# Designing a minibinder against an ArsR-type protein

The target was an HTH arsR-type domain-containing protein from an unclassified Tessaracoccus.

Target sequence: MCPVKRHEIAFPPAANQLDVAAGLFRAMADPTRLLLMVALLRAELSVGELVERCGRPQSTVSRQLAVLRQAGLLTARRDGAHVHYRLTNIHVADMLTQALGHAEHLAGNLPHDHASE

Starting binder: PIDLEFVYYEFFDGDEYADKDDFDEDDVMDLVATLAASLADDQDADFFNAADDLDPAEKLAALAEIFSDDEIEELLQMAEYMIEEYKKAKKKQ

Backbone model:
Amino acid sequence: MCPVKRHEIAFPPAANQLDVAAGLFRAMADPTRLLLMVALLRAELSVGELVERCGRPQSTVSRQLAVLRQAGLLTARRDGAHVHYRLTNIHVADMLTQALGHAEHLAGNLPHDHASE
Amino acid sequence: PIDLEFVYYEFFDGDEYADKDDFDEDDVMDLVATLAASLADDQDADFFNAADDLDPAEKLAALAEIFSDDEIEELLQMAEYMIEEYKKAKKKQ
Repeated sequence: MCPVKRHEIAFPPAANQLDVAAGLFRAMADPTRLLLMVALLRAELSVGELVERCGRPQSTVSRQLAVLRQAGLLTARRDGAHVHYRLTNIHVADMLTQALGHAEHLAGNLPHDHASE
Repeated sequence: PIDLEFVYYEFFDGDEYADKDDFDEDDVMDLVATLAASLADDQDADFFNAADDLDPAEKLAALAEIFSDDEIEELLQMAEYMIEEYKKAKKKQ
């Protein structure tokens, strides 16, 4: 099991910290946006590469990238006529990874009694 | 402020539009939705979650819950201008 580092968070936290965090979660709360972020965990990718990997219409990918970029979850750079995306930093990548890891745990929390085999 | 040149490449960068001769109301409203995503804050994420399921009139109605009529008119004008610039650029190639 990978160790999990935790920041010490004051109680109560600053009110603007809660608002900002809620906004990040709202921007992440979509399976297509999560899929795009997962594709970016290991590589900086262009719009065309994201369309290919995610199997979504280009207009959908472009719109969802704009949502994630506006929320600060992605950064982008222009390379001529191409736009390349990456997750903003390691904290975004860690947040995504922890959320998906816990989701996998919850999805696998069904009974797995296979001992009769 | 919105970076129109960046949104232009974000929307058109890829193969889906490279062979497209005509742009219809669906294409215009798809671009409007992408422009709106570059302006909207996090409270408006529900629109952008559902936009693929909406026809142009439904998209417009949903945007009217987020933006004023004047802002929507500006988004429409931006989208139509950007489509015309893309068509011109394709003809030069």

All structures and binding effects described here came from computation, not from experiment.

## 1. S38N + F48V

With S38N + F48V, computed binding went down. In the binder's second helix, Asn38 kept serine's hydrogen bond to target Arg69 and added a backbone hydrogen bond with Gln70. In the third helix, Val48 still packed against target Arg63 and Val67, but only packed on Gln64, where Phe48 had made a backbone hydrogen bond. Binder Asp15 and Glu16 also lost backbone bonds with target Gln58. The starting design remained the parent.

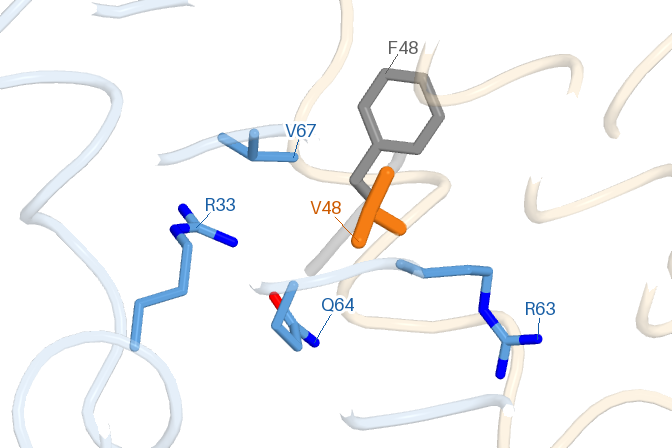
F48V beside target Arg33, Arg63, Gln64 and Val67, with the old side chain gray, the new one orange and the target's residues blue. Only one of the repeated predictions is pictured each time, with dashes for its possible hydrogen bonds; the text follows the consensus of the predictions, so the two can differ.

## 2. F6K + S38H

F6K + S38H ranked far lower than the parent. Phe6, in the binder's first helix, had rested against target Arg69, Ala76 and Val83. Lys6 gave up that packing and brought a positive charge close to Arg69, probably an unwelcome pairing. Binder His38 kept the hydrogen bond to that arginine and reached target Ala66 and Gln70, though its share in the result could not be separated.

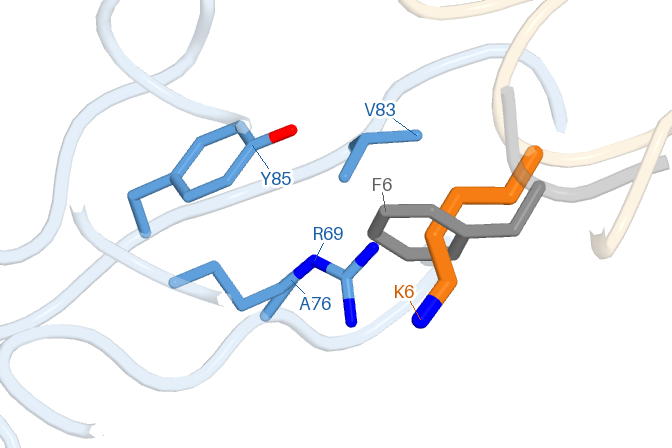
F6K with target Arg69, Ala76, Val83 and Tyr85.

## 3. G14Q + D15E

The loop mutations G14Q + D15E came out far behind in the prediction, and the binder could not be placed reliably. In the parent, Gly14 had only grazed target Gln58, while Asp15 had made a backbone hydrogen bond with it. Glycine allows backbone angles that other residues resist, so replacing it may have distorted the loop, but no dependable structure was available to show this.

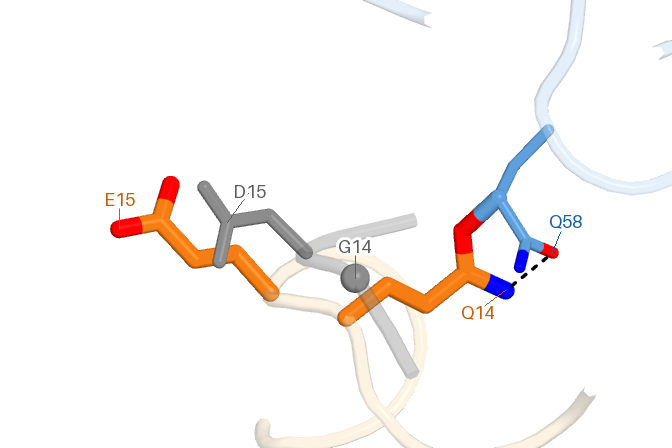
G14Q + D15E near target Gln58.

## 4. F11V + A33V

F11V + A33V gave a much poorer predicted binder. Val11, in the first helix, retained the backbone hydrogen bond with target Gln58 but lacked the packing that Phe11 had made on Ser59. Binder Tyr17 also left Gln58, and binder Asp30 lost its hydrogen bond to Ser59. In the second helix, Val33 packed on target Arg63, which alanine had scarcely reached, but this did not rescue the pair.

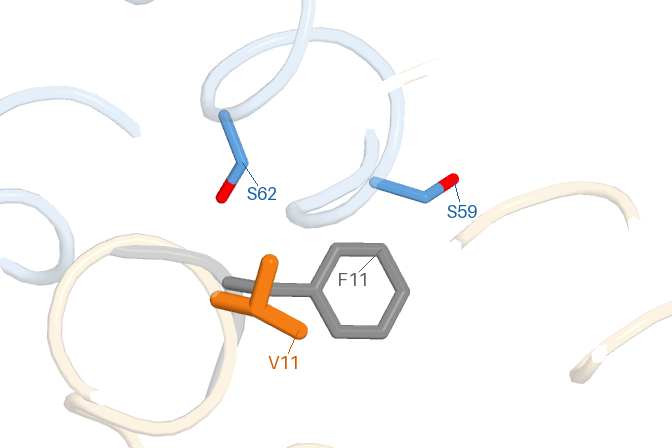
F11V beside target Ser59 and Ser62.

## 5. E5D + S38Q

E5D + S38Q was computed to be unfavorable. Binder Glu5 had packed against target Arg78 and formed a salt bridge with it. Aspartate carried the same charge on a shorter side chain and made little contact, suggesting that reach mattered. Binder Gln38 hydrogen-bonded with target Arg69 and Gln70, while neighboring Ala37 lost its packing on target Ala66.

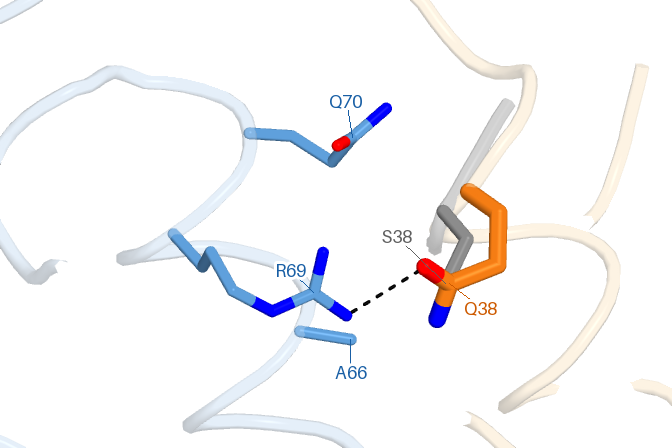
S38Q with target Ala66, Arg69 and Gln70.

## 6. S38D + L39F

The variant S38D + L39F ranked lower. Binder Asp38 replaced serine's hydrogen bond to target Arg69 with a salt bridge. Next door, Leu39 had brushed target Gln70, and Phe39 found no stable contact. These contacts did not explain the decline, although burying a charge carries a desolvation cost that a salt bridge does not always repay.

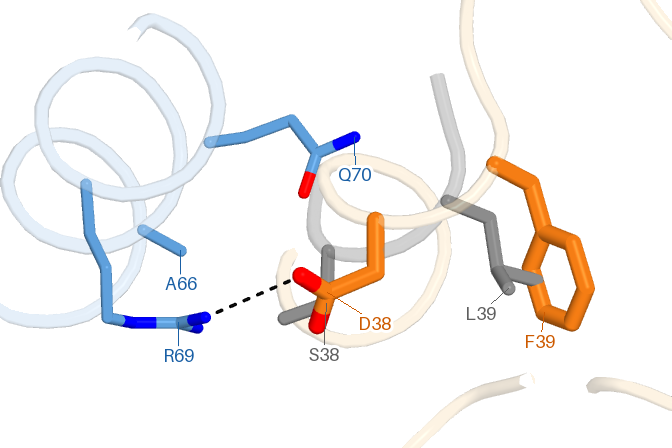
S38D + L39F near target Ala66, Arg69 and Gln70.

## 7. F6L + A51L

F6L + A51L came out ahead in the prediction and became the new parent. Binder Leu6 packed on target Arg69, Ala76 and Val83, as phenylalanine had, so this patch did not appear to need an aromatic ring. Leu51, in a loop after the third helix, lay against target Arg63 like the alanine before it, perhaps covering more of arginine's hydrocarbon stem.

Binder Ala45 gained packing on target Ala27, while binder Asp42 lost its salt bridge to target Arg26. Neither leucine was tested alone, so the credit belonged to the pair.

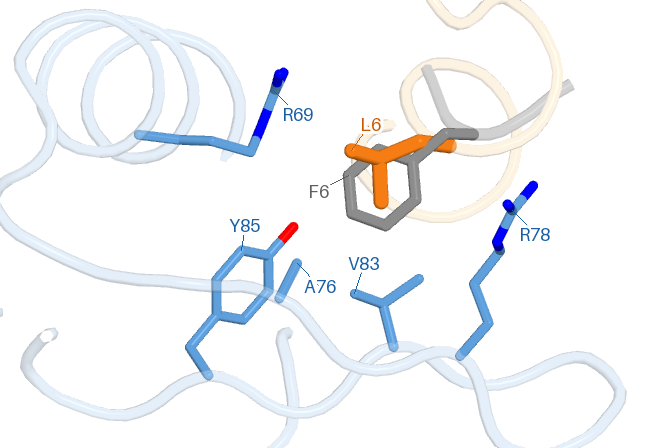
F6L among target Arg69, Ala76, Arg78, Val83 and Tyr85.

## 8. F12V + F48L

Computed binding fell with F12V + F48L, and the parent was kept. Binder position 12 made only glancing contact with target Gln58 before and after. Leu48 made a backbone hydrogen bond with target Arg63 but lost phenylalanine's packing on Arg63 and Val67 and its bond with Gln64. As with valine earlier, a smaller aliphatic side chain may have filled this site less well than the broad ring.

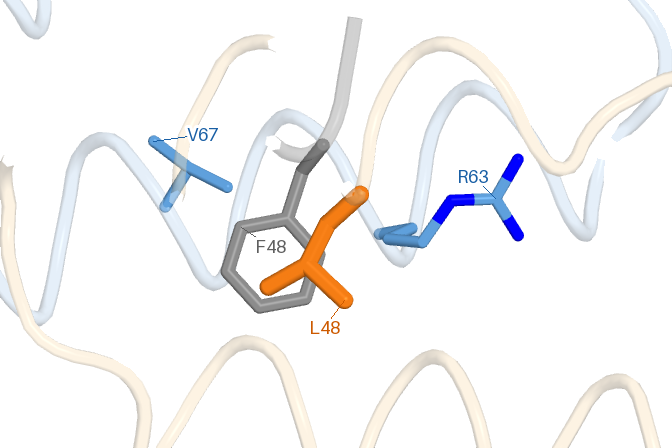
F48L beside target Arg63 and Val67.

## 9. F11L + F12W

F11L + F12W was computed to be strongly unfavorable. Binder Leu11 held the backbone hydrogen bond with target Gln58 but no longer packed on Ser59, and bulky Trp12 still hardly reached Gln58. Binder Glu10 lost packing on target Ser62 and Ala66, hinting that the end of the first helix sat less snugly.

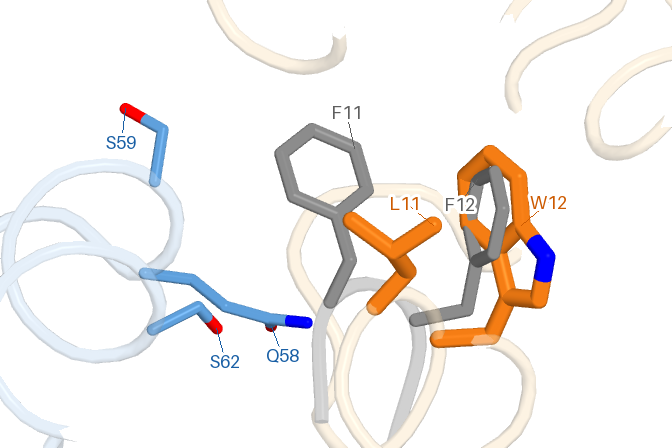
F11L + F12W with target Gln58, Ser59 and Ser62.

## 10. E10Q + E16M

E10Q + E16M ranked far below the parent. Binder Gln10 preserved hydrogen bonds with target Ser62 and Tyr85, but the neutral amide could not keep glutamate's salt bridge to Arg69, and packing on Ala66 disappeared. In the binder loop, Met16 lay against target Gln58 without the hydrogen bonds Glu16 had made. Each mutation removed a negative charge and polar contacts, so either could have been costly.

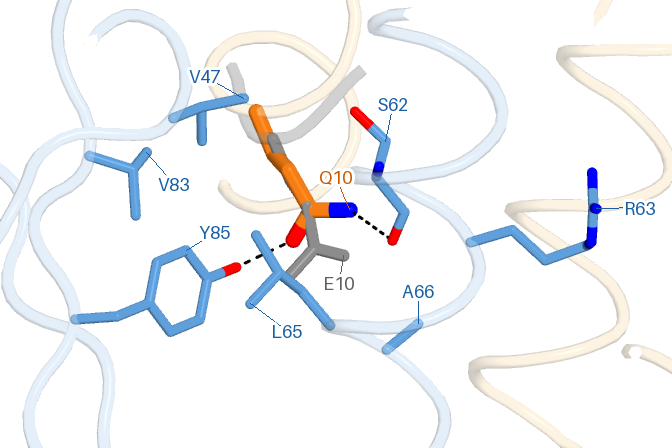
E10Q surrounded by target Val47, Ser62, Arg63, Leu65, Ala66, Val83 and Tyr85.

## 11. E10R + D30E

E10R + D30E fell far behind in the prediction, leaving no trustworthy bound arrangement. Binder Glu10 had paired with target Arg69, so reversing its charge plausibly turned attraction into repulsion. Binder Asp30, in the second helix, had packed on target Ser59, and the effect of lengthening it could not be judged.

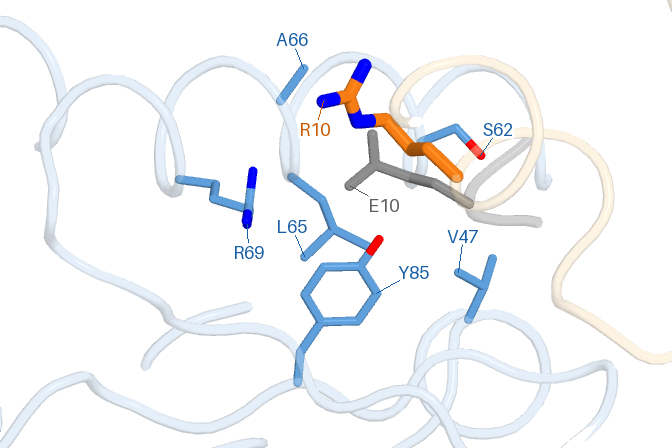
E10R near target Val47, Ser62, Leu65, Ala66, Arg69 and Tyr85.

## 12. D13Y + S38Q

D13Y + S38Q made a far poorer predicted binder. From the loop after the binder's first helix, Asp13 had hydrogen-bonded to target His82 and the backbone of Val83. Tyr13 lost those bonds and packed on Ala81 instead, suggesting that a compact hydrogen-bond acceptor suited this strand better than a large ring. Binder Gln38 also dropped serine's bond to target Arg69 and this time only skimmed the surface.

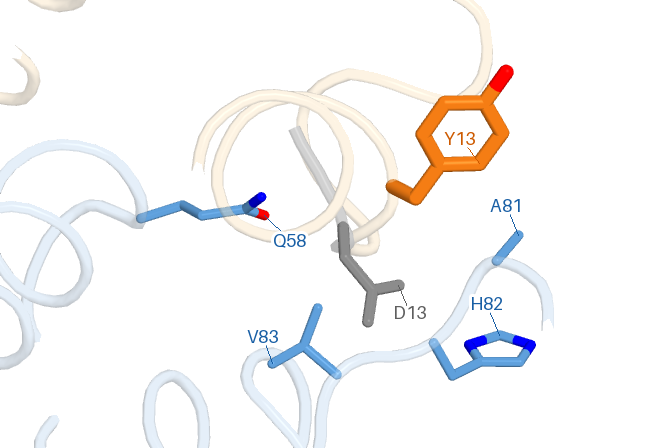
D13Y with target Gln58, Ala81, His82 and Val83.

## 13. L6M + F48A

With L6M + F48A, computed binding went down sharply. Binder Met6 touched the same target residues as leucine: Arg69, Ala76 and Val83. Ala48 still met target Arg63 but lost Val67 and the backbone bond with Gln64, and binder Ala45 left target Ala27. Removing the ring seemed the likelier cause, in keeping with the other smaller residues at position 48, though a cost from flexible methionine was not excluded.

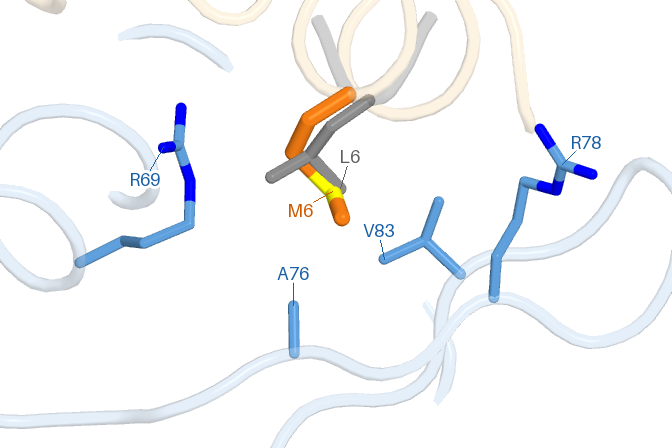
L6M against target Arg69, Ala76, Arg78 and Val83.

## 14. Y9F + F11W

The aromatic swaps Y9F + F11W ranked much lower. Binder Phe9 kept tyrosine's packing on target Ala81 and added Arg78. Trp11 retained the contacts with target Gln58 and Ser59 and extended to Ser62, while binder Glu10 and Ala37 both lost packing on target Ala66.

Because this variant kept Ser59 contact, its loss could not explain every decline at position 11. Phenylalanine may simply have fitted best, with smaller and larger residues both unsettling their neighbors.

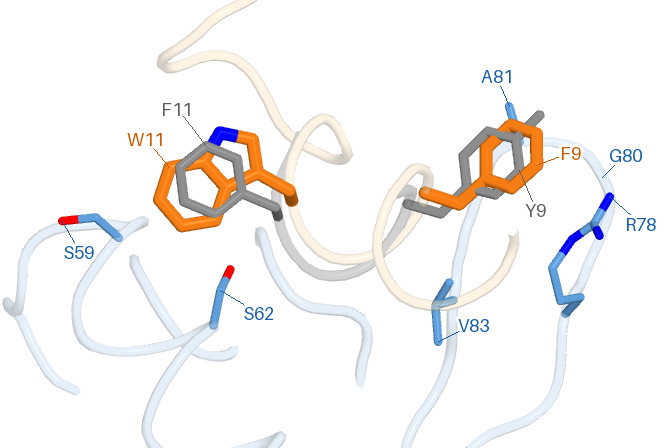
Y9F + F11W near target Ser59, Ser62, Arg78, Ala81 and Val83.

## 15. E5M + F12Q

E5M + F12Q was computed to be highly unfavorable, and the binder's position became uncertain. Uncharged methionine could not reproduce the salt bridge from binder Glu5 to target Arg78, which aspartate had also lacked. Binder Phe12 had little contact with target Gln58, but might have supported the binder's own fold. Both explanations remained tentative.

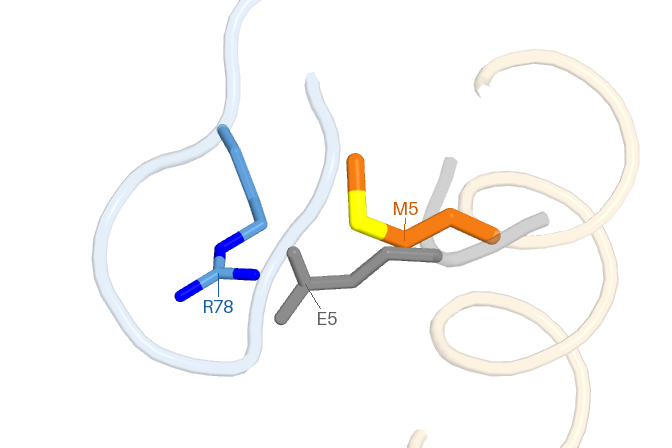
E5M beside target Arg78.

## 16. T34V + D42P

T34V + D42P was a better predicted binder and replaced the parent. In the second helix, Val34 packed on target Ser62 and Arg63 as threonine had, with a methyl group in place of a hydroxyl that had made no hydrogen bond to the target. In the following loop, Pro42 kept aspartate's packing on target Ala71 and added Gly23, and binder Ala40 gained a backbone hydrogen bond with target Gln70. Better nonpolar packing or a stiffer loop could have helped, but the mutations were not separated.

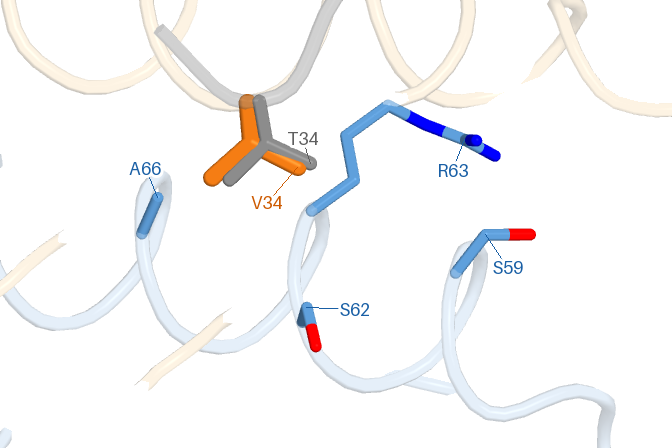
T34V with target Ser59, Ser62, Arg63 and Ala66.

## What the predictions favored

The best design combined F6L + A51L with T34V + D42P. It ranked far higher than the start, and its interface was predicted with confidence.

Final binder: PIDLELVYYEFFDGDEYADKDDFDEDDVMDLVAVLAASLADPQDADFFNALDDLDPAEKLAALAEIFSDDEIEELLQMAEYMIEEYKKAKKKQ

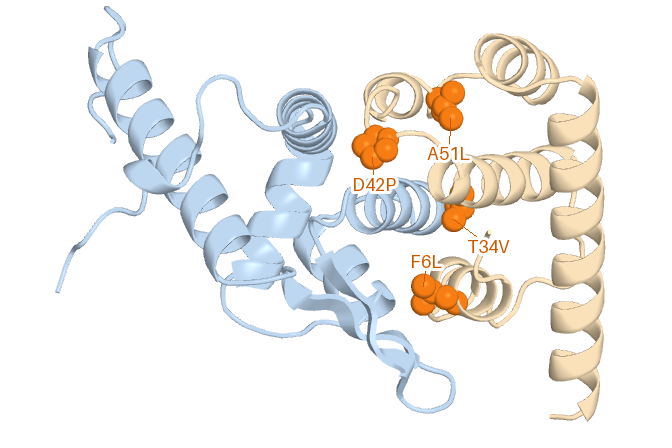
The final complex, with the target pale blue, the binder pale orange and the side chains that differ from the start as orange spheres.

The predictions favored acidic binder residues with the right reach: Glu5 for target Arg78, Glu10 for Arg69 and Tyr85, and Asp13 for His82 and the Val83 backbone. Binder Glu16 and Tyr17 held target Gln58, while the unmutated Asn49 and Asp52 met target Arg33 and Arg63, respectively.

Nonpolar packing complemented these contacts. The favored binder had Leu6 on target Ala76 and Val83, Phe11 on Ser59, Phe48 on Arg63 and Val67, Val34 and Leu51 along Arg63, and Pro42 against Gly23 and Ala71. Small, polar Ser38 beside target Arg69 was never improved upon.

Because mutations came in pairs, the cautions apply only loosely to single positions. The predictions argued against positive charge near target Arg69, removing or shortening the key acidic side chains, replacing binder Phe11, Phe12 or Phe48, enlarging Ser38, and altering the Gly14–Asp15 stretch of loop.